The target was the carrier domain of the nonribosomal peptide synthetase aclP from Aspergillus oryzae.

Target sequence: TTMNPSSQLLVQQLAAVLEVDTAELDLNSGFVHNGGNSLSAVEFVSRSKSLGVSLSIASILSSTNLRALFTDLLSSE

Starting antibody Fv, numbered sequentially along each chain: VH: QVQLQESGPGLVKPSETLSLTCTVSGFMSKYAVYHWVRQAPGKGLEWLGVIDASGDPDYNTPFTSRLTISVDTSKNQFSLKLSSVTAADTAVYYCARSLFGAFQHWGQGTLVTVSS VL: EIVLTQSPDFQSVTPKEKVTITCRASQSIDIYLHWYQQKPDQSPKLLIKHASVLVSGIPSRFSGSGSGTDFTLTINSLEAEDAATYYCQQYLGYPYTFGQGTKLEIK

The predicted pose of the binder on its target:
Amino acid sequence: TTMNPSSQLLVQQLAAVLEVDTAELDLNSGFVHNGGNSLSAVEFVSRSKSLGVSLSIASILSSTNLRALFTDLLSSE
Amino acid sequence: QVQLQESGPGLVKPSETLSLTCTVSGFMSKYAVYHWVRQAPGKGLEWLGVIDASGDPDYNTPFTSRLTISVDTSKNQFSLKLSSVTAADTAVYYCARSLFGAFQHWGQGTLVTVSS
Amino acid sequence: EIVLTQSPDFQSVTPKEKVTITCRASQSIDIYLHWYQQKPDQSPKLLIKHASVLVSGIPSRFSGSGSGTDFTLTINSLEAEDAATYYCQQYLGYPYTFGQGTKLEIK
């Protein structure tokens, strides 16, 4: 089954910020585990705002499971 | 289901401040964003501004000097204050919630008339 | 500011016919466009997200297409209940903007 279009947008932006292909992301782990840091977290939050999604830098940096984070976010749709 | 409801006076005198509150059922989403949109009688939709649950607003350019949007998450409410109103501000005012820019949830709208 | 210009402003249409409404953006907005239906004295109702994704519960006769600057909302076989005003809306960034609206009436 293909990903929800909204999920695809988030994953594409995450991959772009981390400068990897989407296939290289481990969504079962956190932002930092995937190579994120405070600078890329700021960028990701900024890109999310452009997509009409509110996220905090702290919640991104502290995440340990990106799939869980995005699932929680998408429950607001 | 998320529900939004506008409240506030329907009649405002010129030069005074239009004040509205939107109450969100349940808890406000920390990911979604909350908007005010208005529609003058017989006219199209006009986006006024947005606020997130943390209280970070953005305003449409013509309104930056007159518009304040605020949030009180403890009451699940966000509000609009539009100062120095004129007849041109007469409209139906909607509150709405969006994610990914999509306005899936709207209040019923409240007509505010600016008249002496 | 990104201006969205809809065509036509008004259209009178016979039931069961195909209706096409266009929305043109003043700059590229990729697929960052949504479509709404609004009936008199009602709040707008979301129909199409991300230019082409049909919202759950919306009849399949509605579809959307396009990217960049030119977008189309199609009603494949018009029904009487589709008489309404239709708006496009961009979400490339704030301020969000709406098209001026297209009013459909039934002949």

All structures and binding changes described here were computed by a model, and none was measured.

The first variant made the mutation Ser29→Gln in heavy-chain CDR-H1, where the serine had hydrogen-bonded to target Ser76. The modeled complex suggested that it loosened binding relative to the starting design, which remained the template. Gln29 lay against Ser76 without the hydrogen bond, perhaps because its polar group reached too far. New contacts elsewhere, including a salt bridge from heavy-chain Lys30 to target Asp72, did not compensate.

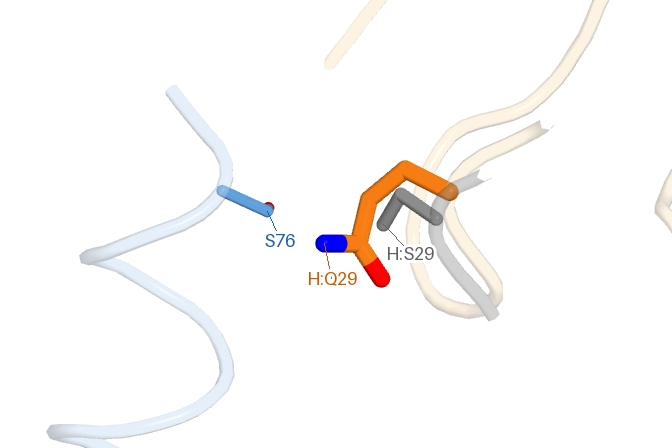
Heavy-chain Ser29→Gln beside target Ser76, with the old side chain in gray, the new one in orange and the target in blue. Throughout, dashed lines are the polar contacts of just the one model drawn; some don't hold up in repeat predictions, and the text doesn't count them.

Light-chain Tyr91→His altered a CDR-L3 residue that had only grazed target Leu9, Ser50 and Leu51. Under this mutation, predicted binding was far worse. The histidine grazed the same residues, so the contacts did not explain the drop, although a smaller, more polar ring may have been a poorer neighbor for the two leucines.

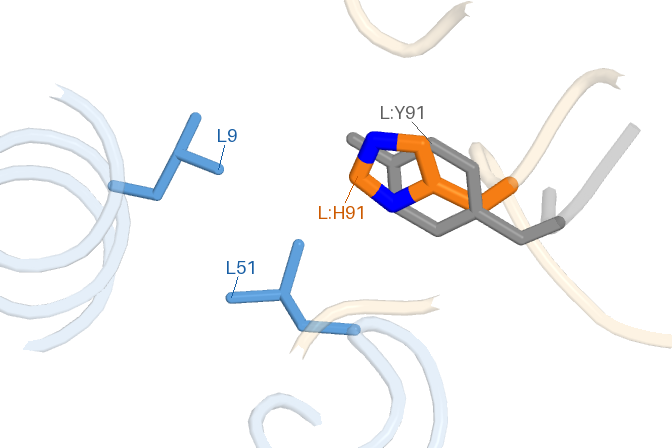
Light-chain Tyr91→His with target Leu9 and Leu51.

Heavy-chain Asp56→Asn and Asp58→Leu replaced two CDR-H2 aspartates, each of which had formed a salt bridge with target Lys49. Our model estimated that the pair diminished binding. Neither neutral replacement kept a steady hold on the target, and heavy-chain Asp52 lost its hydrogen bond to target Ser54. Removing the negative charge around the lysine was the likely cause, though the cost could not be divided between the mutations.

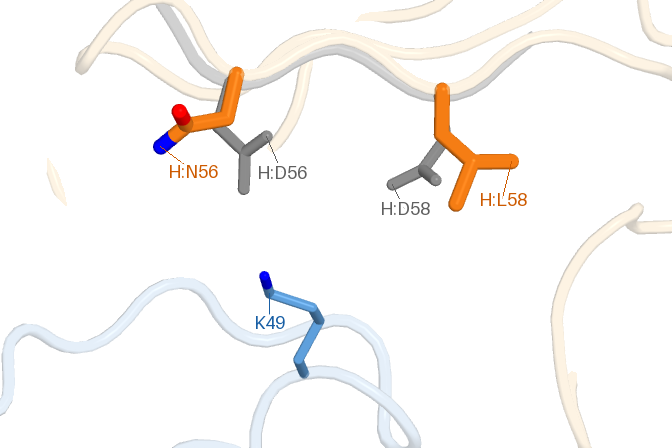
Heavy-chain Asp56→Asn and Asp58→Leu with target Lys49.

The next variant combined heavy-chain Arg97→Ile with light-chain Tyr96→Gly. The arginine, in CDR-H3, had rested against target Ser76 and hydrogen-bonded to its backbone, while the CDR-L3 tyrosine had brushed target Gly52. The modeled complex pointed to looser binding than the template's. Neither new residue made a lasting target contact, and heavy-chain Leu99 came away from target Val53 and Leu73. One or both of the large original side chains may have helped to position CDR-H3.

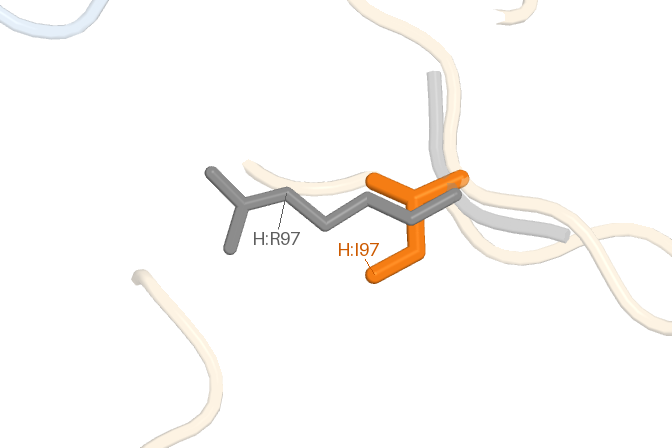
Heavy-chain Arg97→Ile, with the old binder laid onto the new pose and no target residue near enough to draw.

Heavy-chain Asp52→Tyr put an aromatic ring in CDR-H2 where the aspartate had touched and hydrogen-bonded to target Ser54. With this mutation, binding was predicted to be much worse. The tyrosine leaned on target Lys49 and Ser54 but made no hydrogen bond, and heavy-chain Asp58 lost its salt bridge to that lysine. The ring probably disturbed a polar network that its added surface could not replace.

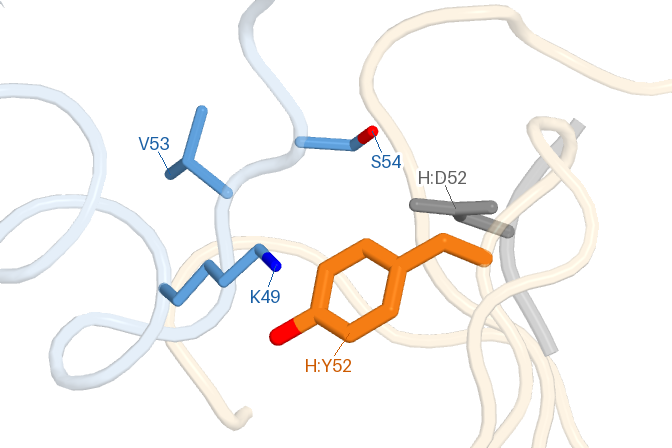
Heavy-chain Asp52→Tyr with target Lys49, Val53 and Ser54.

Heavy-chain Ser29→Thr and Tyr31→Thr were tried together in CDR-H1. Ser29 had bonded to target Ser76. Tyr31 had paired its backbone with target Ser54, covered target Leu55, Leu69, Asp72 and Leu73, and hydrogen-bonded to Asp72. Our model estimated that the variant greatly diminished binding. It could not be placed on the target with confidence, so its contacts were unknown. Loss of the broad tyrosine ring was a plausible cause, but this variant did not isolate it.

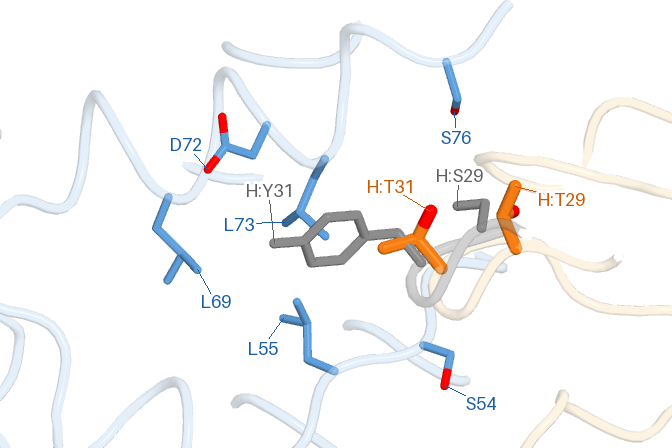
Heavy-chain Tyr31→Thr and Ser29→Thr with target Ser54, Leu55, Leu69, Asp72, Leu73 and Ser76.

Heavy-chain Asp56→Arg reversed the charge of one salt-bridge partner of target Lys49. The modeled complex suggested that this loosened binding. Arg56 found no steady partner, and heavy-chain Asp52 sat less snugly against target Ser54, although light-chain His50 gained contact with target Leu9. Like the earlier asparagine, arginine could not form a salt bridge with lysine, which probably accounted for the loss.

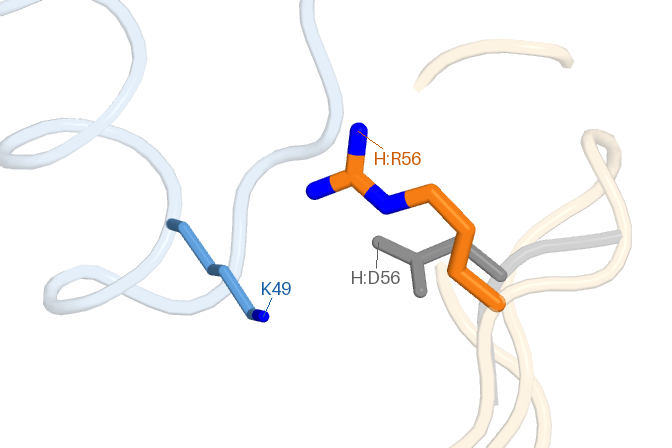
Heavy-chain Asp56→Arg with target Lys49.

Heavy-chain Pro57→Thr in CDR-H2 and Gln104→Leu in CDR-H3 changed two residues that had made no consistent contact with the target. Under these mutations, computed binding was worse. The replacements also stayed off the target, so the contacts offered no explanation.

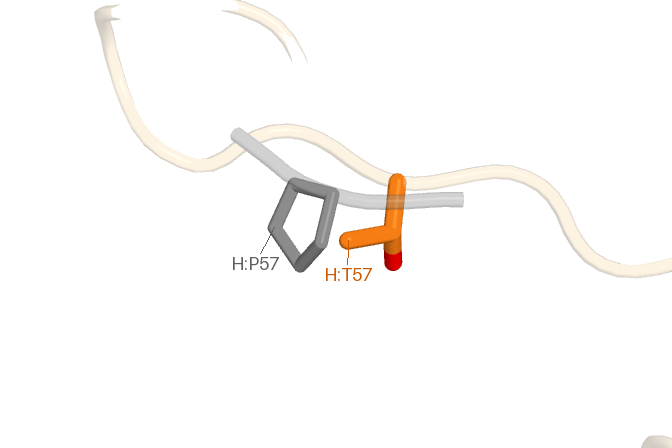
Heavy-chain Pro57→Thr, with no target residue close enough to show.

Heavy-chain Ser29→Asp and Val33→Arg both fell in CDR-H1, where the serine had hydrogen-bonded to target Ser76 and the valine had just reached target Gly52 and Ser54. Our model estimated that the pair boosted binding, and this variant became the template. Asp29 kept the bond to Ser76. Arg33 stretched along target Lys49 and Gly52 and added a hydrogen bond to Ser54. These gains may have outweighed the repulsion between arginine and lysine, perhaps softened by the CDR-H2 aspartates, but neither mutation was tested alone.

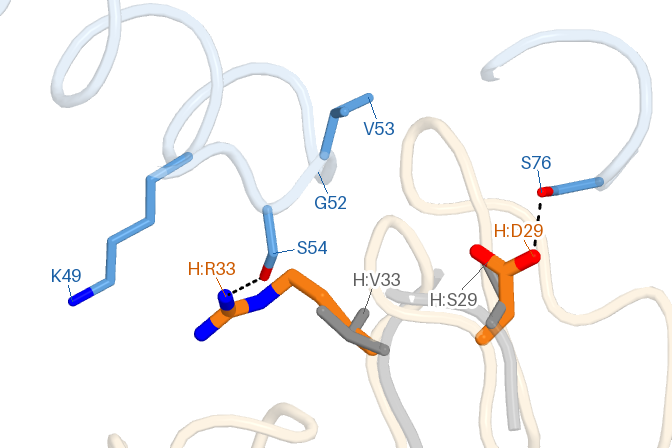
Heavy-chain Val33→Arg and Ser29→Asp with target Lys49, Gly52, Val53, Ser54 and Ser76.

Heavy-chain Ala32→Val enlarged a neighboring residue that had lightly touched target Ser54. The modeled complex suggested tighter binding than the template's, and the valine was carried forward. It added only a glancing contact with target Ser76. The branched side chain may have filled a small gap or steadied the loop between heavy-chain Tyr31 and Arg33.

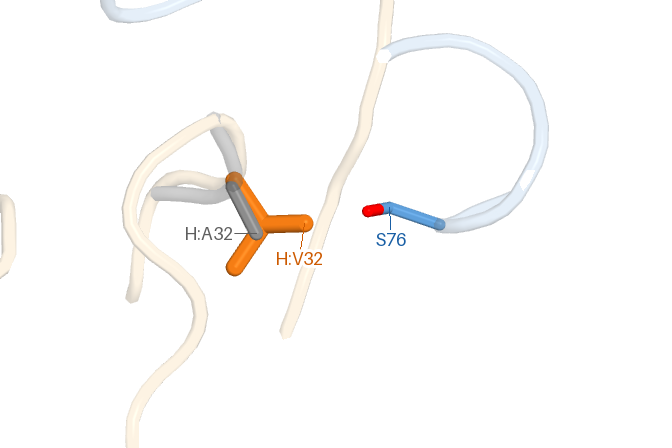
Heavy-chain Ala32→Val with target Ser76.

Heavy-chain Tyr31→Gln replaced the ring that lay over target Leu55, Asp72 and Leu73 and hydrogen-bonded to Asp72. Under this mutation, predicted binding was far worse. Glutamine preserved the backbone bond to target Ser54, still touched Leu73 and even bonded to target Ser76, but it gave up Leu55 and Asp72. Heavy-chain Phe100 also lost touch with target Leu73. A new hydrogen bond was apparently no substitute for the tyrosine's nonpolar face and hydroxyl group.

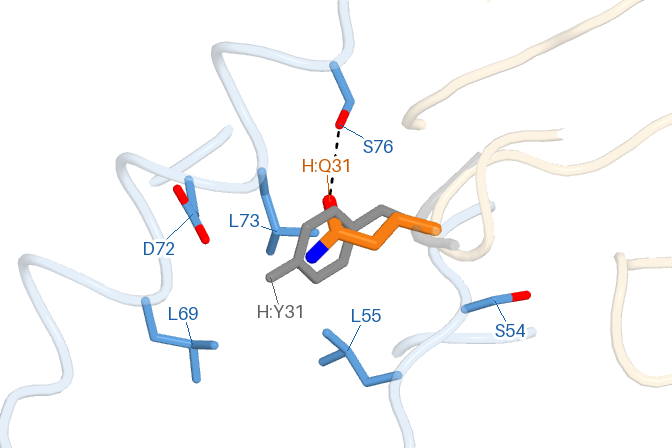
Heavy-chain Tyr31→Gln with target Ser54, Leu55, Leu69, Asp72, Leu73 and Ser76.

Heavy-chain Phe100→Trp was paired with light-chain Tyr96→Trp. The CDR-H3 phenylalanine had nestled among target Ser6, Leu10, Val53, Leu73 and Leu74, with a backbone hydrogen bond to target Gly52, while the tyrosine had skimmed target Ser50, Leu51 and Gly52. Our model estimated that binding fell sharply. Trp100 kept the backbone bond but exchanged target Leu73 and Leu74 for Leu9 and Leu51, and Trp96 pressed against Gly52. The larger ring may not have fitted the phenylalanine's site, though crowding by the light-chain tryptophan could also have contributed.

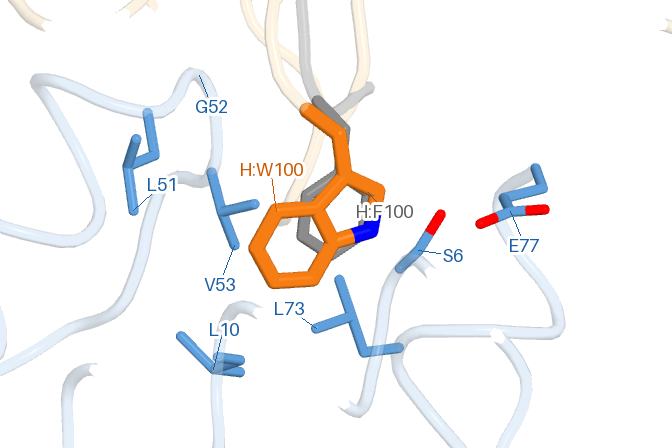
Heavy-chain Phe100→Trp with target Ser6, Leu10, Leu51, Gly52, Val53, Leu73 and Glu77.

Heavy-chain Asp58→Ile and Phe100→Tyr replaced a salt-bridge partner of target Lys49 and added a hydroxyl to the ring seated among the target's leucines. The modeling suggested much looser binding than the template's. No reliable arrangement of the complex emerged, so no new contacts could be assigned. Burying a hydroxyl among nonpolar side chains is usually costly, and that, the missing charge or both may have been responsible.

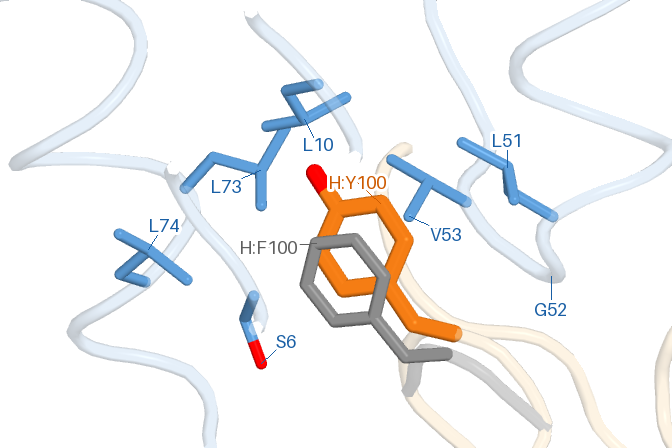
Heavy-chain Phe100→Tyr, with the variant laid onto the template's pose, among target Ser6, Leu10, Leu51, Gly52, Val53, Leu73 and Leu74.

Heavy-chain Pro57→Thr appeared again, now with light-chain Tyr32→Leu. The proline had no steady target contact, whereas the CDR-L1 tyrosine had rested on target Leu9 and Leu51. Under this pair, predicted binding was better, and both mutations entered the template. Thr57 remained off the target, and Leu32 met the same two leucines. An aliphatic side chain may have fitted that nonpolar patch more neatly, but Thr57 was never tested alone and could have helped through the shape of its loop.

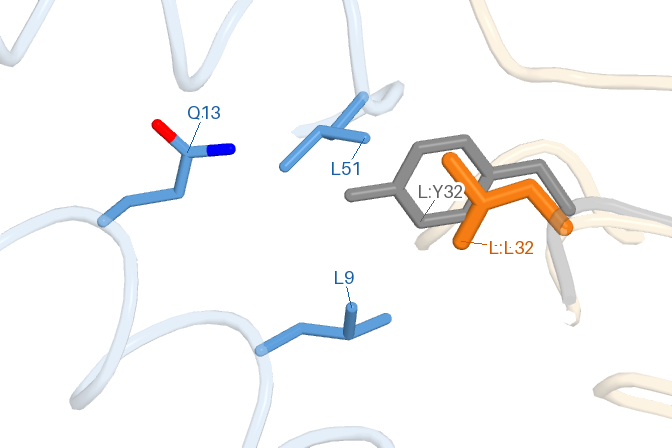
Light-chain Tyr32→Leu with target Leu9, Gln13 and Leu51.

Heavy-chain Tyr31→Ile came with light-chain His50→Thr. The tyrosine had covered target Leu55, Asp72 and Leu73, and the CDR-L2 histidine had touched target Pro5 and hydrogen-bonded to target Ser6. Our model estimated that the variant greatly diminished binding. Thr50 reproduced the histidine's contacts, but Ile31 retained only Leu73 and the backbone bond to target Ser54. Heavy-chain Leu99 and Phe100 also lost target Val53 and Leu74, respectively. The pattern resembled that of Tyr31→Gln and suggested that hydrophobicity alone was not enough here, although a cost from Thr50 could not be excluded.

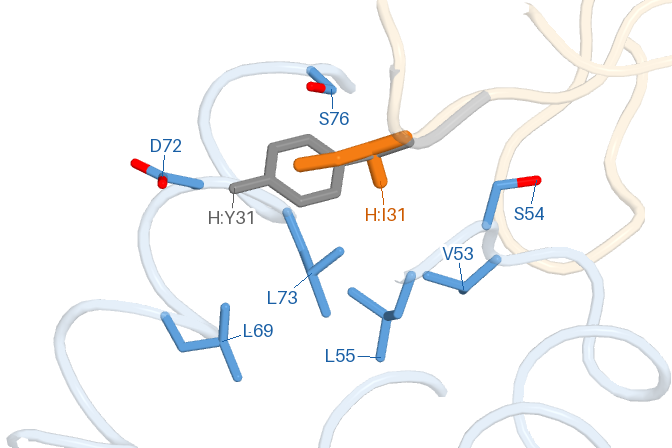
Heavy-chain Tyr31→Ile with target Val53, Ser54, Leu55, Leu69, Asp72, Leu73 and Ser76.

Heavy-chain Arg33→Tyr and Asp58→Ser changed two residues near target Lys49. Arg33 had lain along that lysine and target Gly52 and bonded to target Ser54, while Asp58 by now made only a marginal contact with the lysine. The modeled complex suggested essentially unchanged binding, and the template was kept. Tyr33 spread over target Gly52, Val53 and Ser54, Ser58 made no steady contact, and heavy-chain Asp52 lost its bond to Ser54. The ring's packing may have roughly offset the lost polar interactions.

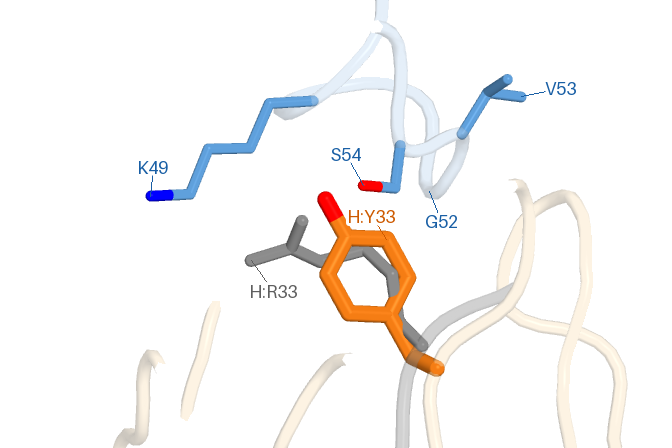
Heavy-chain Arg33→Tyr with target Lys49, Gly52, Val53 and Ser54.

Heavy-chain Val32→Ala was combined with light-chain Gly93→Asp in CDR-L3. The valine had grazed target Ser54 and Ser76, and the glycine had grazed target Ser50. Under these mutations, computed binding was worse, and neither was adopted. Ala32 no longer reached Ser76, Asp93 still only brushed Ser50, and light-chain Tyr96 gained a hydrogen bond to that serine's backbone. Since valine alone had earlier been favored over alanine, the reversion probably explained at least part of the loss.

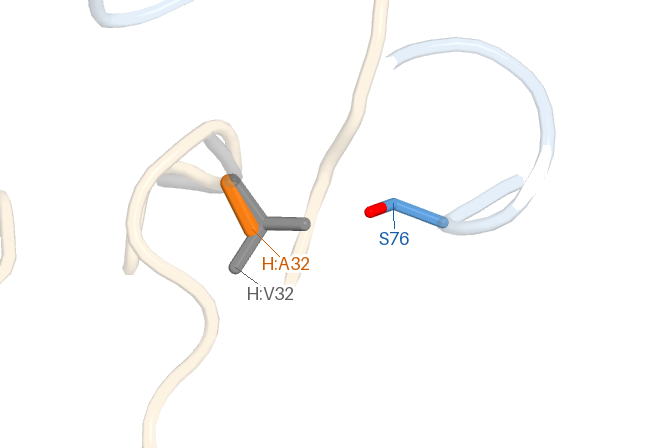
Heavy-chain Val32→Ala with target Ser76.

The best design overall carried heavy-chain Ser29→Asp, Ala32→Val, Val33→Arg and Pro57→Thr, together with light-chain Tyr32→Leu. It was predicted to bind far better than the starting antibody, and its interface was modeled with confidence.

Final sequence: VH: QVQLQESGPGLVKPSETLSLTCTVSGFMDKYVRYHWVRQAPGKGLEWLGVIDASGDTDYNTPFTSRLTISVDTSKNQFSLKLSSVTAADTAVYYCARSLFGAFQHWGQGTLVTVSS VL: EIVLTQSPDFQSVTPKEKVTITCRASQSIDILLHWYQQKPDQSPKLLIKHASVLVSGIPSRFSGSGSGTDFTLTINSLEAEDAATYYCQQYLGYPYTFGQGTKLEIK

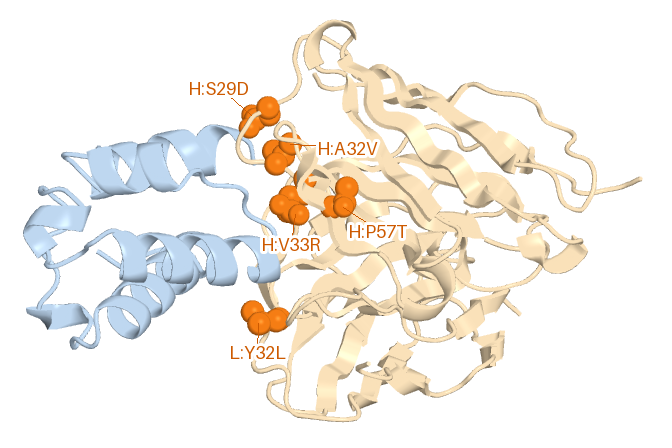
The whole final complex, with the target in pale blue, the binder in pale orange and the side chains that differ from the start as orange spheres.

Taken together, the predictions favored a binder built around two heavy-chain aromatic residues. Tyr31 covered target Leu55 and Leu73 while bonding to Asp72, and Phe100, flanked by Leu99, sat among target Leu10, Val53, Leu73 and Leu74. Both also made backbone hydrogen bonds to the target loop running from Gly52 to Ser54. Every variant that replaced either was predicted to bind far worse, although Phe100 was only changed alongside another residue.

Around that core, the model preferred heavy-chain aspartates at positions 52 and 56, facing target Ser54 and Lys49, and valine at position 32. The favored designs also had a short hydrogen-bonding side chain at heavy-chain position 29 for target Ser76 and a large one at position 33, where arginine and tyrosine both appeared workable. Heavy-chain Asp58 seemed less important in the later template. On the light chain, the predictions favored Leu32 and Tyr91 over the nonpolar patch of target Leu9 and Leu51, while light-chain Lys49, never varied, kept a salt bridge to target Glu77. They argued against neutral or positive residues at heavy-chain position 56, a bulky ring at heavy-chain position 52, histidine at light-chain position 91, and giving up either central aromatic residue, even for a close chemical relative.